A protein surface that mixes small hydrophobic side chains with hydroxyls, charges and exposed backbone poses a problem of exchange: a binder must repay the hydrogen bonds to water that it displaces while fitting closely enough to bury nonpolar atoms. Here that surface belonged to a small monomeric GTPase from Pleocyemata. All structures and effects on binding were computed rather than measured, and may be mistaken.

The target sequence was: MGLIISRILSLIQSQKPCRILMVGLDGAGKTTILYKLKLGEVVTTIPTIGFNVETLEYKNISFTVWDVGGQTKIRPLWRHYFQNTAAIIYVVDTNDPQRLSEAKEELDFMLIDEELHQCPLLVMANKQDLPNAVSPAHVTDALNLHNQKRPWYVQGTCAPNSSGLYDALDWLAKEVGK

The starting design, a 70-residue minibinder, was: MSVLERAQRLNRERGTDIILIQYFTEEPIDLKAFQEKQERKYPGYEVIYAEQERFSPDDYQTNLIFEKKQ

Each mutant was compared with the template, the best design so far, from which it was made. The starting design could not be placed reliably on the target, so its contacts were unknown.

## Arg54Gln

The first mutant exchanged Arg54, in the binder's second strand, for neutral glutamine. It was a poorer predicted binder and was discarded. Its placement also remained uncertain, so no contact explained the loss.

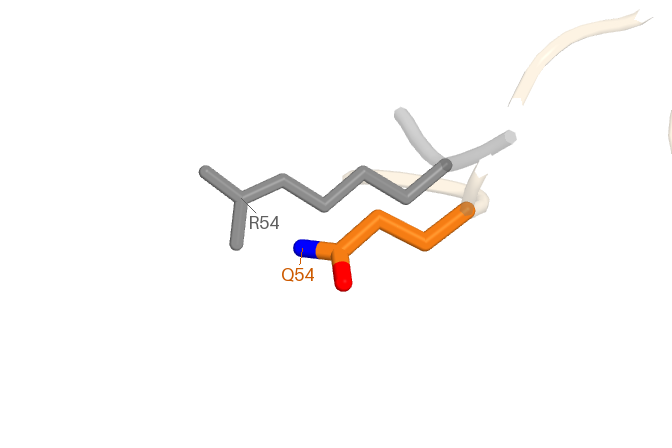
Arg54Gln is shown with the old side chain gray and the new one orange; target residues, otherwise blue, are too distant to appear. Here and below, any dashes link polar atoms that lie close in one sampled model; the text counts only contacts that most of the models share.

## Asn11Ala

Asn11Ala removed an amide from the binder's first helix. Predicted binding was essentially unchanged, and the template stood. Ala11 grazed the target's Ile46 and Thr48, probably too lightly to matter.

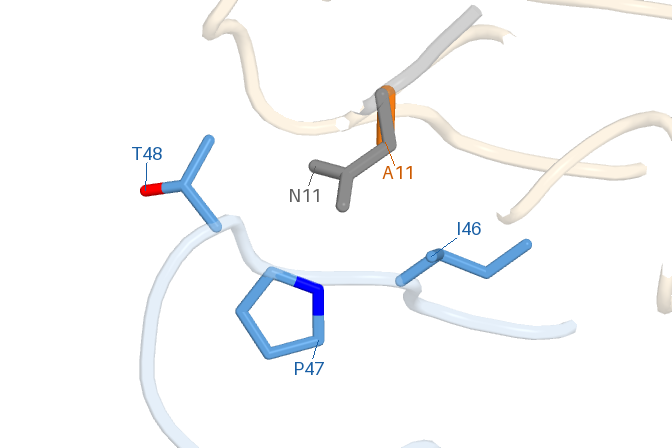
Asn11Ala is shown with target Ile46, Pro47 and Thr48.

## Asp17Arg and Tyr49Ala

Asp17Arg reversed a charge in a binder loop, while Tyr49Ala removed a ring from the second strand. By the model, this mutant was less likely to bind. It had no dependable position on the target, and neither substitution could be blamed individually.

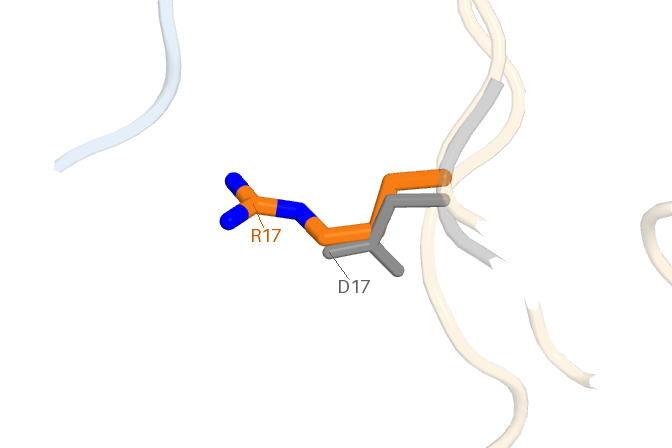
Asp17Arg is shown, with no target residue near enough to draw.

## Gln22Leu and Tyr60Trp

Gln22Leu made a position in the binder's first strand nonpolar, and Tyr60Trp enlarged a ring in the third. Together they were predicted to diminish binding and were dropped. The modelled complex was too uncertain to supply a reason.

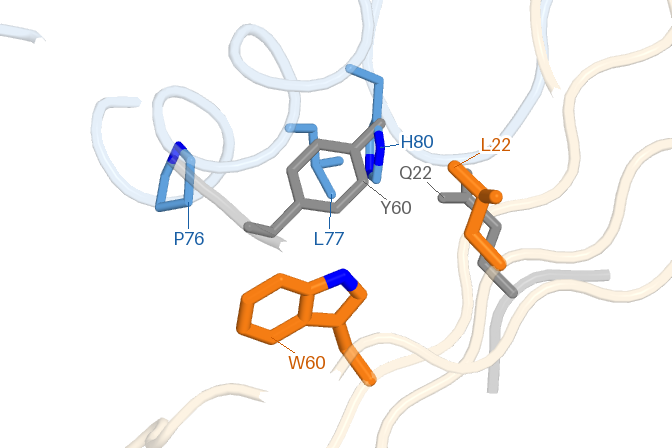
Gln22Leu and Tyr60Trp are shown with target Pro76, Leu77 and His80.

## Asn11Ala and Pro57Glu

The helical substitution Asn11Ala returned alongside Pro57Glu, which put a flexible acid into a binder loop. The mutant was about as likely to bind as the template, by the model, and was not adopted. Neither new residue had contacts that could be trusted.

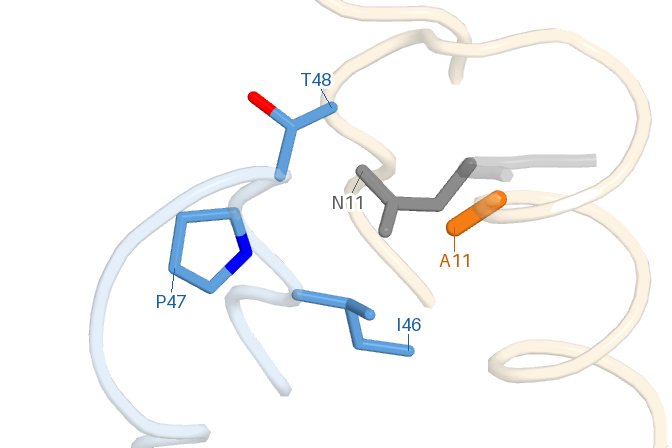
Asn11Ala in the double mutant is shown with target Ile46, Pro47 and Thr48.

## Phe24Pro

Phe24Pro removed both an aromatic ring and a backbone NH from the binder's first strand. The result was a poorer predicted binder. With the orientation still unresolved, the cause could not be traced.

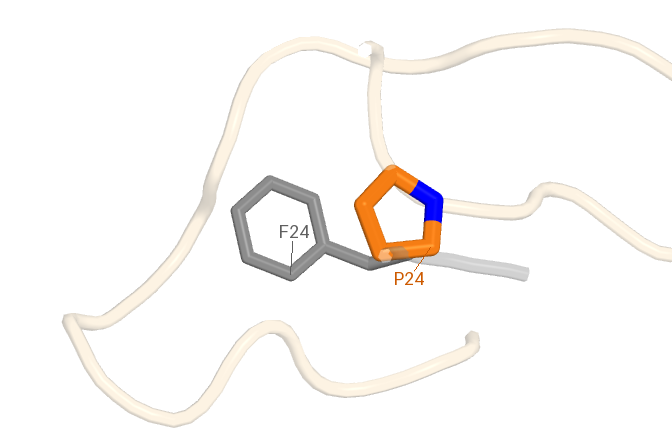
Phe24Pro is shown, with no target residue in range.

## Pro57Asp

Pro57Asp tried a shorter acid in the binder loop that had earlier received glutamate. It made no clear difference to predicted binding and was not kept. Asp57 rested against the target's Met1, but a contact with a presumably mobile chain end may have been worth little.

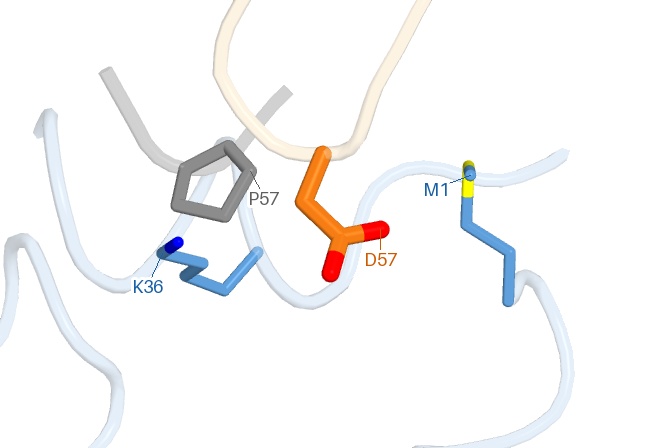
Pro57Asp is shown with target Met1 and Lys36.

## Asp17Asn and Ile18Ala

Asp17Asn neutralized a binder loop residue, and Ile18Ala shortened its neighbor in the first strand. The model rated this mutant less likely to bind. No reliable interface emerged, and the effects of lost charge and lost bulk could not be separated.

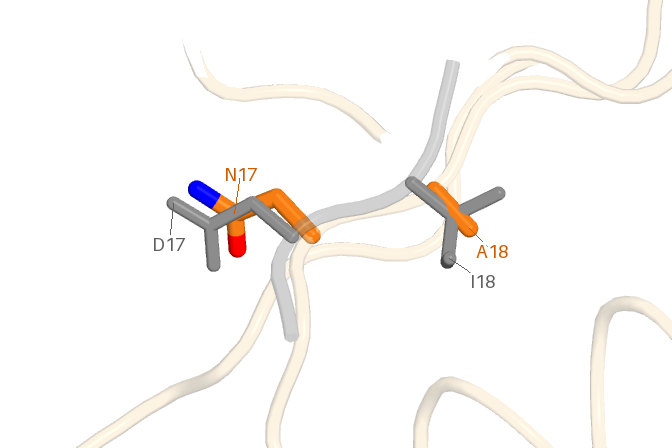
Asp17Asn and Ile18Ala are shown, with the target too distant to draw.

## Ile18Leu

Ile18Leu moved the branch of this binder side chain one carbon away from the strand backbone. The substitution was predicted to diminish binding, so the starting design remained the template. The mutant's uncertain placement offered no explanation.

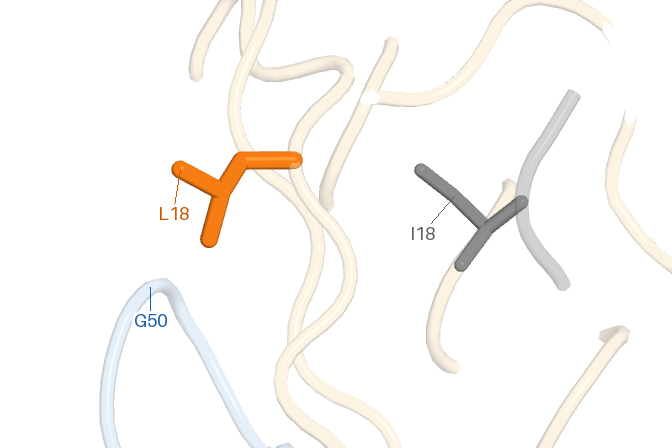
Ile18Leu is shown with target Gly50.

## Gly15His

Gly15His added an imidazole side chain to the loop after the binder's first helix. This mutant was a far better predicted binder and became the template.

The binder now had a defined position, with its first strand alongside the target strand running from Val42 to Ile46. His15 itself only brushed the target's Thr48, too little to explain so large a gain. Replacing flexible glycine may instead have restricted the loop to shapes that presented the adjoining strand to the target.

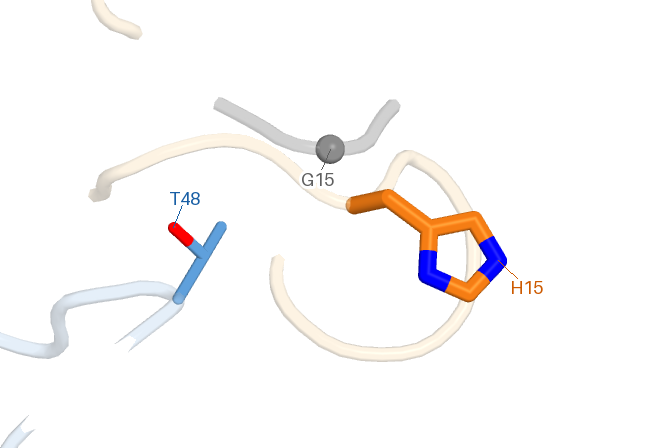
Gly15His is shown with target Thr48.

## Tyr23Leu

The binder's Tyr23, in the first strand, lay against target Gly40 and Glu41 before it was changed to leucine. By the model, the mutant was less likely to bind than the His15 template. Leu23 still met Glu41 but no longer Gly40, suggesting that a broad, flat ring covered this target loop better than a branched aliphatic group.

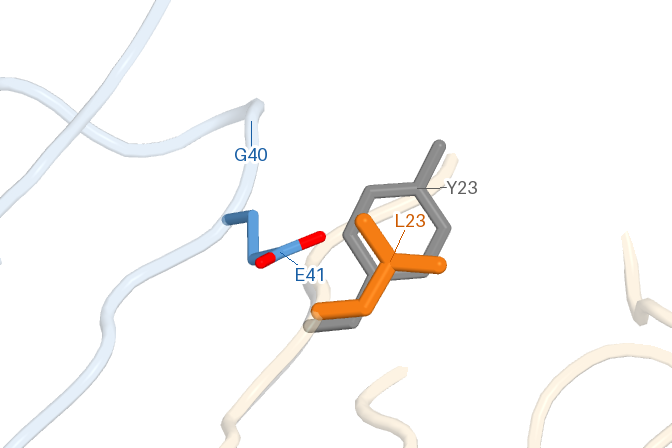
Tyr23Leu is shown with target Gly40 and Glu41.

## Met1Glu

Met1Glu placed an acid at the binder's amino terminus, where methionine had made no lasting contact with the target. It gave a poorer predicted binder. Glu1 found no steady partner either, leaving the loss unexplained by the interface.

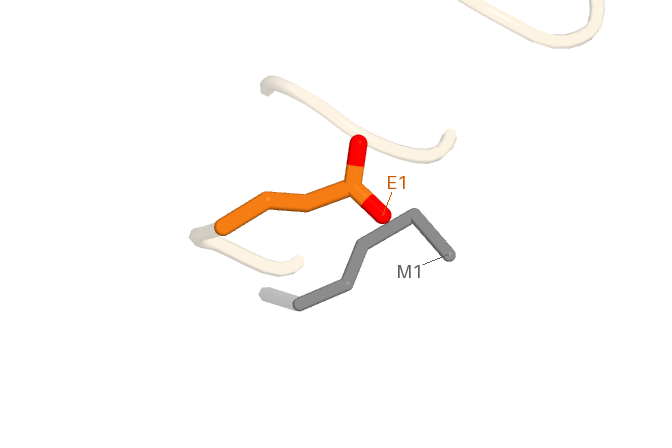
Met1Glu is shown, with no target residue nearby.

## Tyr42Phe

Tyr42Phe removed the hydroxyl from a binder loop residue that just reached the target's Val43. Predicted binding stayed about level, and tyrosine was retained. Phe42 made the same glancing contact, so the hydroxyl apparently contributed little.

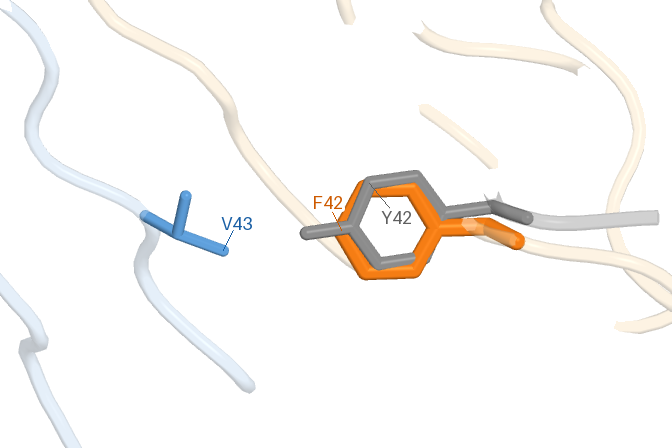
Tyr42Phe is shown with target Val43.

## Val3Pro

Val3Pro altered a position early in the binder's first helix that had no persistent target contact. It was predicted to diminish binding and was set aside. Pro3 likewise had no steady partner, but the binder shifted and its Phe24 lost contact with target Tyr35. Proline may have acted indirectly, by changing how the helix sat in the fold.

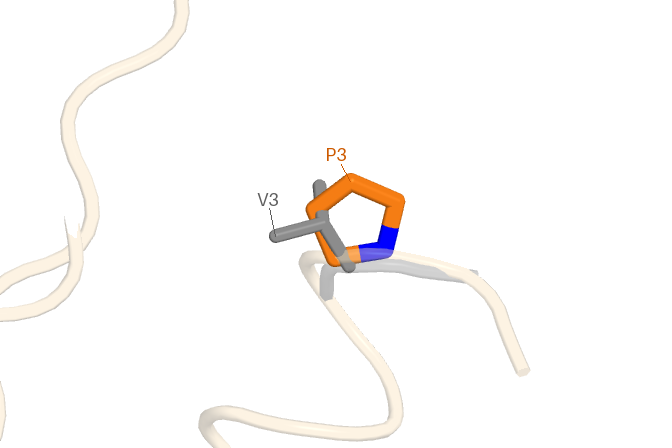
Val3Pro is shown, with no target residue close enough to include.

## Ile18Leu and Phe24Pro

Two first-strand substitutions, Ile18Leu and Phe24Pro, were combined on the His15 template. The binder's Ile18 had both packed against target Ile46 and shared a backbone hydrogen bond with it, while Phe24 had leaned on target Tyr35 and Val42. The pair was predicted to boost binding, and both were carried forward.

Leu18 kept the backbone bond but gave up the packing, and Pro24 only skimmed target Gly40. These reduced contacts did not explain the gain, which may have reflected a better-fitting strand shape. Each substitution had been unfavorable alone in the starting design, so their value apparently depended on each other, on His15, or on both.

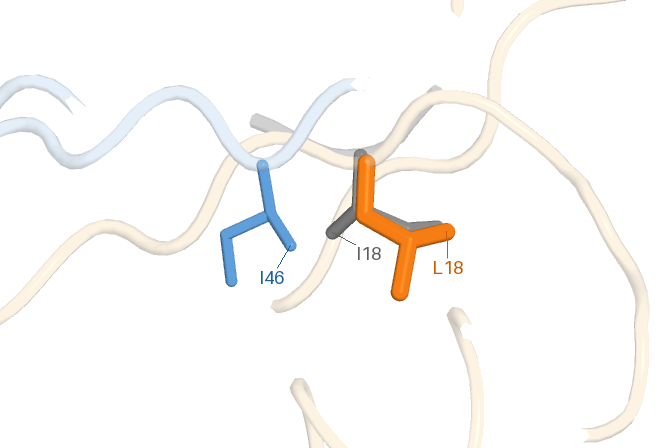
Ile18Leu in the double mutant is shown with target Ile46.

## Asp17His and Leu18Val

Asp17His and Leu18Val changed the junction of the binder's loop and first strand. Asp17 had sat against target Pro47 and hydrogen-bonded to both the backbone and side chain of Thr48, while Leu18 had bonded to the backbone of target Ile46. By the model, this mutant was far less likely to bind, and it was rejected.

His17 lay against target Thr45 and Pro47 without the bonds to Thr48, and Val18 kept the backbone bond while adding packing with Ile46. The binder also shifted. Its Tyr23 left target Gly40 and Glu41, and its Lys41 lost a salt bridge to Glu41, although Pro24 now pressed on both target residues and Phe34 on Glu41. Losing the carboxylate's hold on Thr48 plausibly allowed the slip, but a contribution from valine could not be excluded.

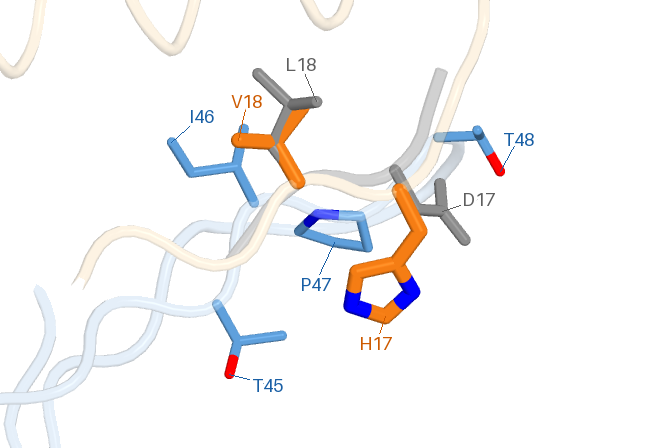
Asp17His and Leu18Val are shown with target Thr45, Ile46, Pro47 and Thr48.

## The resulting interface

The best design carried Gly15His, Ile18Leu and Phe24Pro, and was a far better predicted binder than the start, with a confidently modelled interface.

Its sequence was: MSVLERAQRLNRERHTDLILIQYPTEEPIDLKAFQEKQERKYPGYEVIYAEQERFSPDDYQTNLIFEKKQ

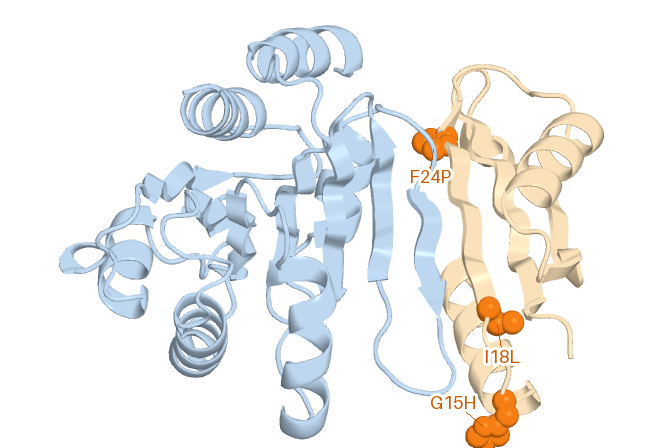
The final complex is shown with the target pale blue, the binder pale orange and the substituted side chains as orange spheres.

The predictions favored a binder strand paired edge to edge with the target's, through backbone hydrogen bonds from binder Leu18, Leu20 and Gln22 to target Ile46, Thr44 and Val42, respectively. Along it, hydrophobic Ile21 covered target Glu41 and Val43, the Gln22 amide bonded to and lay against target Tyr35, and aromatic Tyr23 spanned target Gly40 and Glu41.

Polar side chains secured both ends. At one, the binder's short, acidic Asp17 held target Thr48, and its Asn11 amide bonded to the backbone of target Ile46 and Pro47, although alanine had been tolerated there in the starting design. At the other, the binder's second helix offered target Glu41 a hydrogen bond from Gln38 and a positive charge from Lys41. Several of these positions were never varied, so their roles rested on the modelled structure alone.

The predictions also favored histidine over glycine at binder position 15 and, with it present, Leu18 and Pro24 together. They disfavored leucine at position 23, glutamate at 1, proline at 3, and every mutant that replaced Asp17, though that residue was never changed alone.